Nanobody variants against an Enterococcus DUF465 protein

The target is a DUF465 domain-containing protein from Enterococcus, possibly a single domain of it. The site is mostly helical, with nonpolar side chains lying among acidic residues and lysines.

Target sequence: MNKECLSKQELMKQLGQFTPAEKKEIREYLQRKNPLLFRKFERMKHDLYRLESRRVQCEIENNEKELGLLNDKILLKKEDFLELLLAIRKKRG

Starting nanobody: QLQLVESGGGLVQAGGSMRLSCAASRNIEYYRMGWHRQAPGKQRELVAKIGLVSISYADSVKGRFTISRDNTKNTVYLQMNSLKVEDTAVYYCAAEDIFDDSEYWGQGTQVTVSS

Predicted complex (target, then binder):
Amino acid sequence: MNKECLSKQELMKQLGQFTPAEKKEIREYLQRKNPLLFRKFERMKHDLYRLESRRVQCEIENNEKELGLLNDKILLKKEDFLELLLAIRKKRG
Amino acid sequence: QLQLVESGGGLVQAGGSMRLSCAASRNIEYYRMGWHRQAPGKQRELVAKIGLVSISYADSVKGRFTISRDNTKNTVYLQMNSLKVEDTAVYYCAAEDIFDDSEYWGQGTQVTVSS
């Protein structure tokens, strides 16, 4: 039983609370304090970008099956990204 | 490779309590951790999951079980209260790297609840 995922609406609401300025501060904090984690953080962002680009292409192609799978994968990865942002915010305190 | 070793299982009377521990071989700070269980003849099911900041439970254990983690000891716990015969199973610790989704499992610990 895999319950307790945030709804899509709640996920987007919480991600939206991280301003561009705060995201920049988090990025700079990681770059100074934990370079290995910083590289993983940047890779996660690039993976999301690639998934979003593939989604747009699937929309253009009307590929509904792959689009559904991509949407699910993107939501799960965005939840991971939110978890990481929240954890770092807590550490910065 | 992340290695997970469960402990704390055994025999307990219905209504009793038991605490399971899962020791990890390295830092678990950026892993989603969880407890699963498998009763004889049944499919393995998620019991509790703890992420970096979030916690979730299967409906069948809400209010009775509590998952927690101590990243300084690389250990995850499952406190089980008000145990029922239906909770009898092998309990497995699982970990998933949040960055690459690599998944790791322990060997399991038997929990037997007698009436």
């Amino acid at each position: 039983m895999n319950k307790e995922c945030l709804s899509k609406q709640e996920l987007m609401k919480q991600l939206g609370q991280f301003t561009p300025a705060e995201k920049k501060e988090i990025r700079e904090y990681l770059q100074r304090k934990n370079p290995l984690l910083f590289r993983k953080f940047e890779r996660m962002k690039h993976d999301l970008y690639r998934l979003e680009s593939r989604r747009v292409q699937c929309e253009i192609e009307n590929n509904e099956k792959e689009l559904g799978l991509l949407n699910d994968k993107i939501l799960l990865k965005k939840e991971d990204f939110l978890e990481l942002l929240l954890a770092i915010r807590k550490k910065r305190g | 490779q992340l290695q997970l070793v469960e402990s704390g299982g055994g025999l307990v009377q219905a209504g009793g309590s038991m605490r399971l521990s899962c020791a990890a071989s390295r830092n678990i700070e950026y892993y989603r951790m969880g407890w699963h269980r498998q009763a004889p003849g049944k499919q393995r099911e998620l019991v509790a999951k703890i992420g970096l900041v979030s916690i979730s439970y299967a409906d069948s254990v809400k209010g009775r079980f509590t998952i927690s983690r101590d990243n300084t000891k690389n250990t995850v716990y499952l406190q089980m209260n008000s145990l029922k015969v239906e909770d009898t199973a092998v309990y497995y610790c699982a970990a998933e790297d949040i960055f690459d989704d690599s998944e790791y499992w322990g060997q399991g610990t038997q929990v037997t609840v007698s009436s």

Numbering is sequential along each chain and follows no antibody scheme. All structures and binding effects here are computed estimates that experiments would have to confirm.

At the start, binder Y30 (CDR1), L52 (CDR2), I98 and F99 (both CDR3) gather around target L84. Binder E29, R32 and D101 form salt bridges with target K91, D80 and K77, respectively. Each round alters the current lead, meaning the best design so far.

Round 1. Weaker or stronger: the binder with Y30→I?

Prediction: Much weaker. The tyrosine rests against target L37 and L84 and hydrogen bonds to K91, whereas the isoleucine variant has no reliable pose. A shorter, branched side chain probably cannot fill the space of the ring, and it has no hydroxyl to offer.

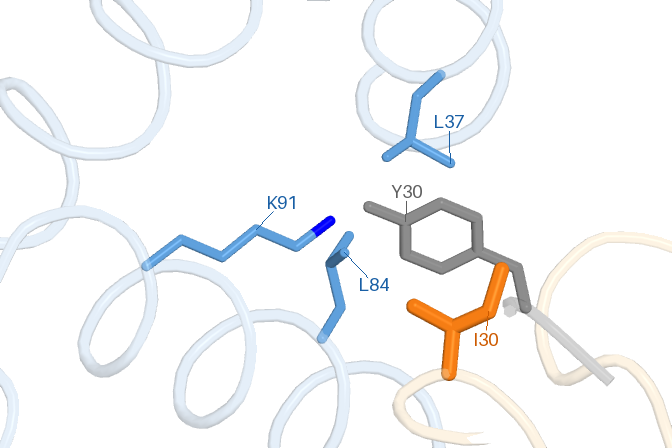
Y30→I near target L37, L84 and K91, with the old side chain gray, the new one orange and target residues blue. In every panel, a dashed line is a polar contact in that particular model; the description keeps to bonds found in a majority of the models.

Round 2. Does G51→F in CDR2 tend to improve or spoil binding?

Prediction: It tends to spoil it badly. The glycine only grazes target E83, and with phenylalanine the binder cannot be placed with confidence. A bulky ring may crowd or bend the adjoining loop, which hydrogen bonds to E83.

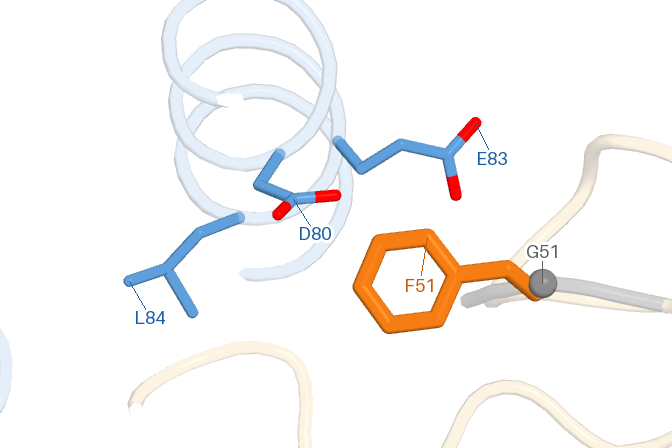
G51→F near target D80, E83 and L84.

Round 3. Is L52→G with V53→E an upgrade over the current lead?

Prediction: No, it's a large downgrade. Both original residues hydrogen bond through their backbones to target E83. The leucine also lies against target E83, L84 and A87, and the valine against L86 and A87. No clear pose emerges for the variant. Lost nonpolar surface and a new acid near E83 could both contribute.

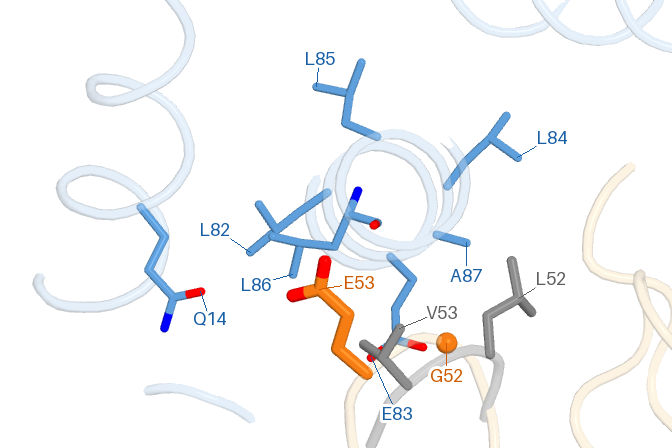
L52→G and V53→E near target E83, L84, L86 and A87.

Round 4. Weaker or stronger: the binder with L52→R?

Prediction: Much weaker. The leucine's fit against target E83, L84 and A87 gives way to an uncertain pose. Arginine could in principle pair with E83, but a long, charged side chain seems ill suited to this largely nonpolar spot.

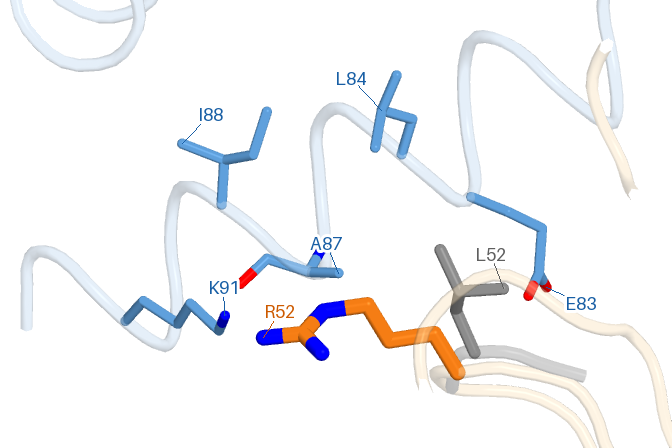
L52→R near target E83, L84, A87, I88 and K91.

Round 5. Do Y30→F and S56→I together tend to improve or spoil binding?

Prediction: They tend to spoil it badly, leaving no dependable pose. Phenylalanine keeps the ring that meets target L37 and L84 but lacks the hydroxyl that bonds to K91. In CDR2, isoleucine replaces a serine that just brushes target K3 and E4. Either the missing bond or a greasy group beside that charged loop could be responsible.

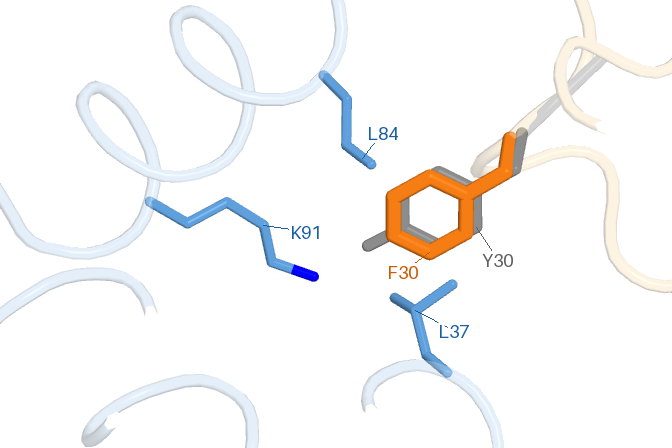
Y30→F near target L37, L84 and K91.

Round 6. Is Y31→F with E96→S an upgrade over the current lead?

Prediction: Yes, it's a large upgrade, and both changes are carried forward. Neither position 31 in CDR1 nor position 96 in CDR3 touches the target consistently, before or after, so contacts do not explain the gain. An effect on loop shape or overall charge is possible, and neither change can be credited alone.

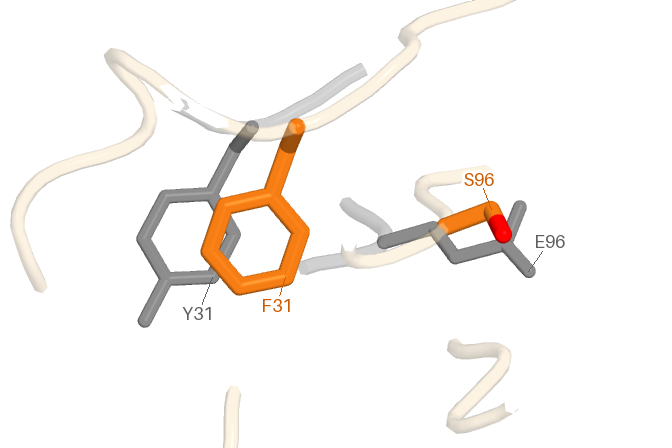
Y31→F and E96→S, with no target residue close enough to draw.

Round 7. Weaker or stronger: the binder with F99→Y?

Prediction: Much weaker. The phenylalanine nestles among target L37, K40, M44 and L84, while the tyrosine variant has no convincing placement. The added hydroxyl may lack room or a hydrogen bond partner in this mostly nonpolar patch.

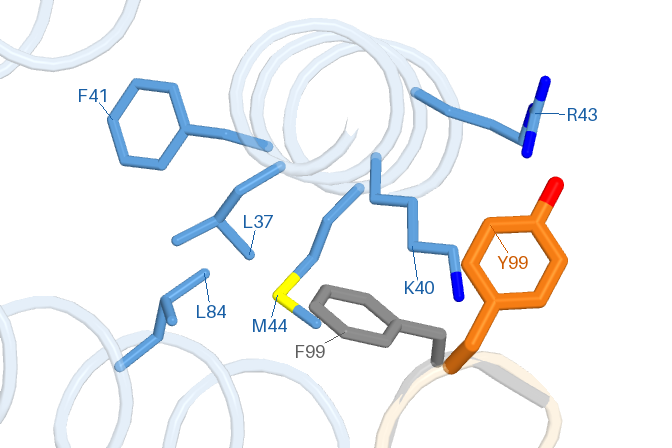
F99→Y near target L37, K40, F41, M44 and L84.

Round 8. Does S54→D in CDR2 tend to improve or spoil binding?

Prediction: It tends to spoil it severely. The serine hydrogen bonds to target E83 through both side chain and backbone, and the variant's pose is unresolved. A charged aspartate side chain cannot donate that bond and probably repels the glutamate.

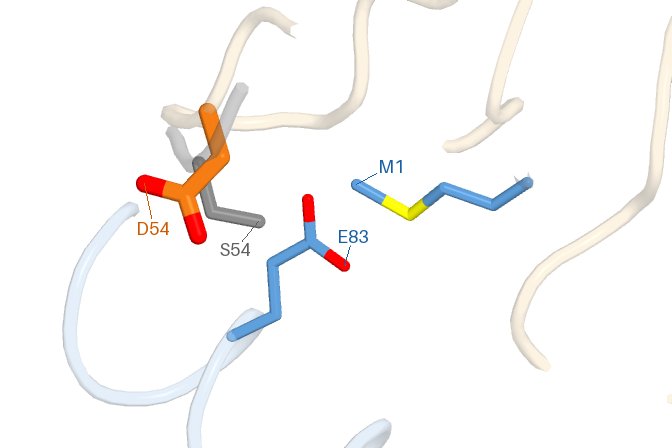
S54→D near target M1 and E83.

Round 9. Is L52→F an upgrade over the current lead?

Prediction: No, it's a large downgrade, with no trustworthy pose. Phenylalanine is nonpolar too, but its broad, rigid ring may not fit where leucine meets target E83, L84 and A87. Size and shape appear to matter here as well as polarity.

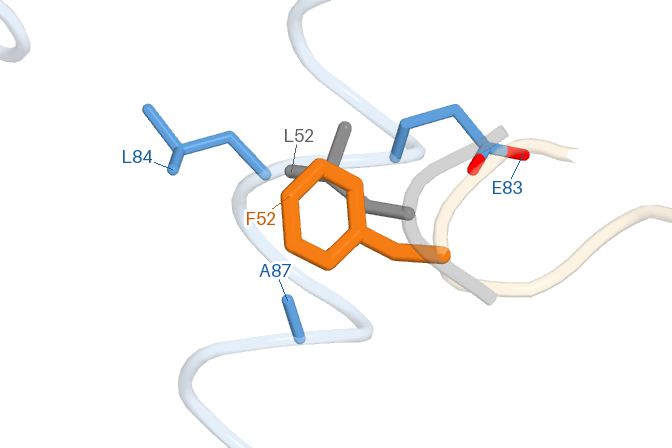
L52→F near target E83, L84 and A87.

Round 10. Weaker or stronger: the binder with S54→D and I98→P?

Prediction: Much weaker, and its placement is uncertain. Aspartate again removes the hydroxyl that bonds to target E83, while proline replaces an isoleucine that now touches target M44, D80 and L84. Proline could distort CDR3, but S54→D alone is already very damaging, so the proline's own effect is unknown.

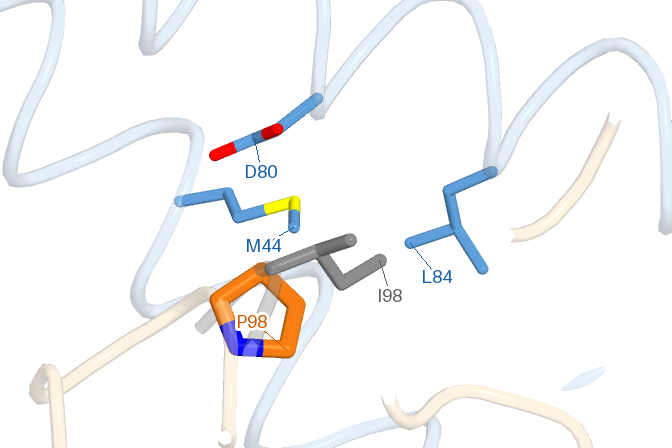
I98→P near target M44, D80 and L84.

Round 11. Do Y30→K and I98→W together tend to improve or spoil binding?

Prediction: They tend to spoil it badly, and no firm pose is found. Lysine removes the ring that lies on target L37 and L84 and brings positive charge toward K91. Tryptophan may overfill the isoleucine's place by target M44, D80 and L84. The two effects cannot be separated.

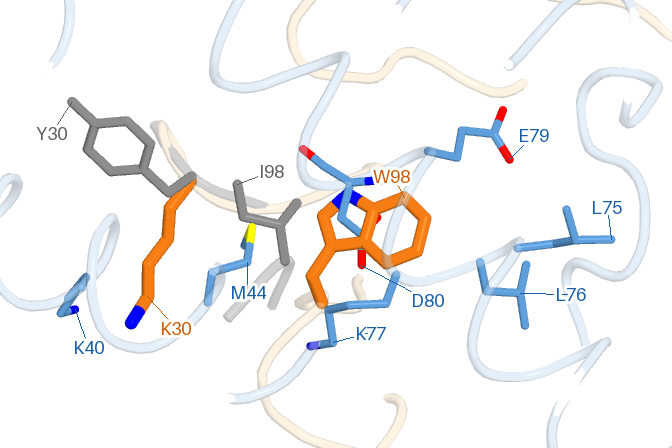
Y30→K and I98→W, shown with target K40, M44, L76, K77 and D80.

Round 12. Is D100→T in CDR3 an upgrade over the current lead?

Prediction: Yes, it's an upgrade, and the change is kept. Neither residue makes a lasting contact with the target, so the cause is unclear. Removing an acid between binder F99 and D101 might help the loop present those neighbors.

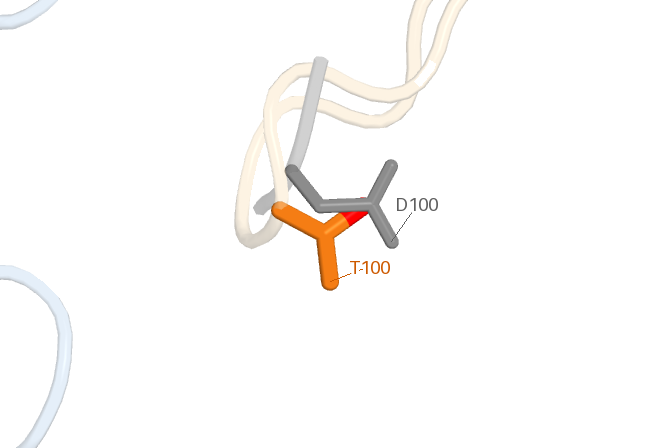
D100→T, with no target residue close enough to draw.

Round 13. Weaker or stronger: the binder with F99→E?

Prediction: Much weaker. The pose shifts, and the glutamate still touches target L37 while gaining a salt bridge with K91 and a backbone hydrogen bond to K40. Gone are the ring's packing against target K40, M44 and L84 and the backbone bond to K77. Elsewhere, binder I98 picks up target E83, but binder L52 leaves target A87 and binder S54 loses a hydrogen bond to E83. The new charge pair apparently cannot repay these losses.

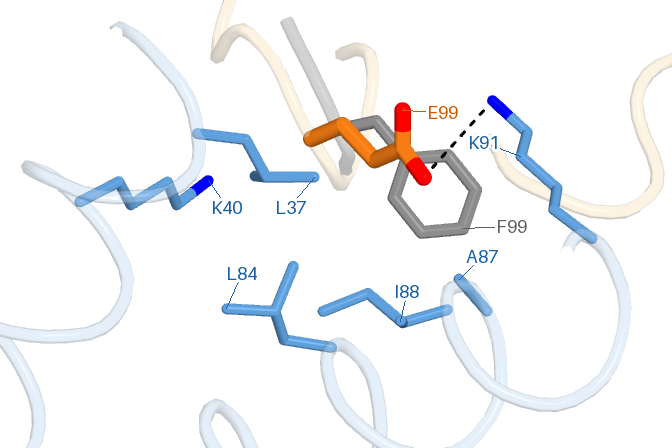
F99→E near target L37, K40, L84 and K91.

Round 14. Does F99→D tend to improve or spoil binding?

Prediction: It tends to spoil it severely, with no credible pose. A short, charged side chain is probably unable to cover target L37, M44 and L84 as the ring does, and it would be costly to shield from water.

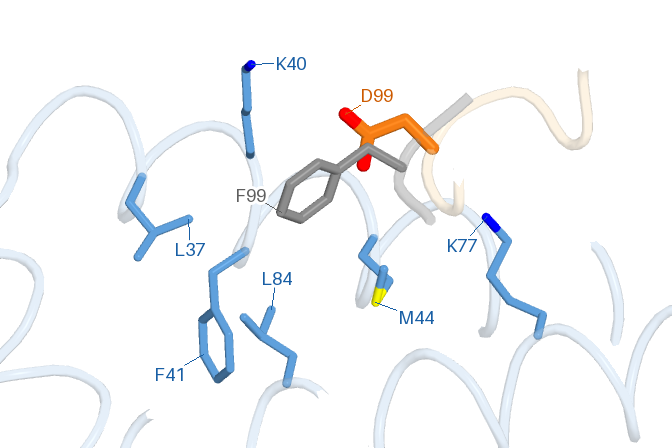
F99→D near target L37, K40, M44, K77 and L84.

Round 15. Is L52→I an upgrade over the current lead?

Prediction: No, it's a downgrade, though milder than the others at this position. Isoleucine keeps the backbone bond to target E83 and the packing against E83 and L84, but misses A87. The binder shifts, and its I98 loses target L84. Branching closer to the backbone seems enough to disturb the fit.

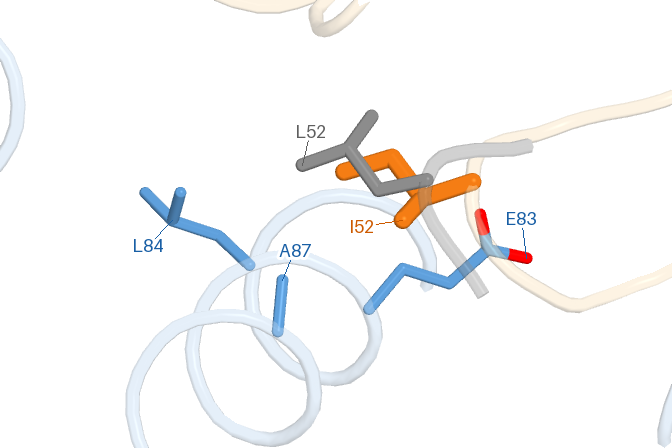
L52→I near target E83, L84 and A87.

Round 16. Weaker or stronger: the binder with I55→A in CDR2?

Prediction: Stronger, and the change is kept. Neither side chain holds a contact with the target, but the pose shifts and binder K49 gains a salt bridge with target E79. The smaller residue may help indirectly, by letting CDR2 settle differently.

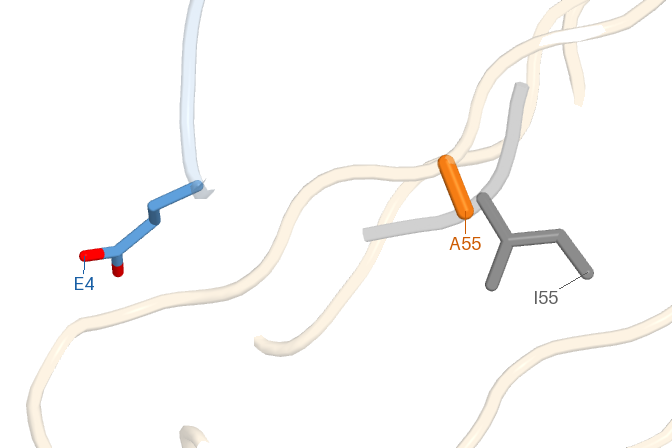
I55→A near target E4.

The best design overall carries Y31→F, I55→A, E96→S and D100→T. It is predicted to bind far better than the start, and its interface is modelled with confidence.

Final nanobody: QLQLVESGGGLVQAGGSMRLSCAASRNIEYFRMGWHRQAPGKQRELVAKIGLVSASYADSVKGRFTISRDNTKNTVYLQMNSLKVEDTAVYYCAASDIFTDSEYWGQGTQVTVSS

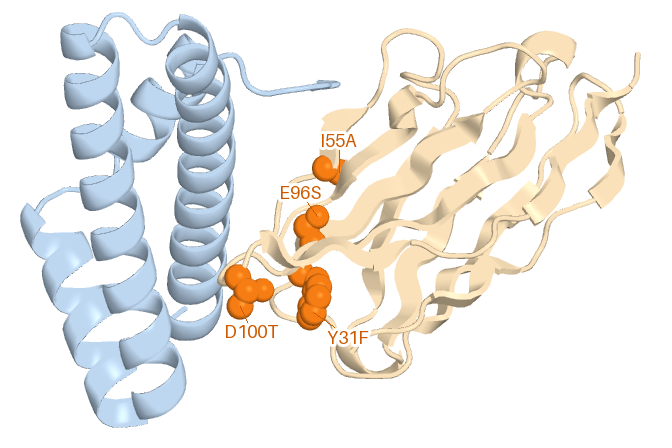
The final complex, with the target pale blue, the binder pale orange and side chains that differ from the start as orange spheres.

The predictions favor a binder that covers target L37, M44, L84 and A87 with closely fitting nonpolar groups. That means phenylalanine at binder position 99, leucine at 52 and tyrosine at 30, whose ring contacts persist in the final model although its bond to target K91 does not. Binder V53 and I98 add packing, but are varied only alongside other changes. Around this core, target E83 takes hydrogen bonds from the backbone of binder residues 52 to 54 and from a serine at 54. Binder E29, R32, K49 and D101 pair with target K91, D80, E79 and K77, respectively.

The predictions disfavor acids at binder positions 54 and 99, a large ring in place of G51, and even near matches such as F99→Y and L52→I. They favor leaving the contacting side chains intact, with smaller or uncharged residues at nearby positions that have no steady contact of their own.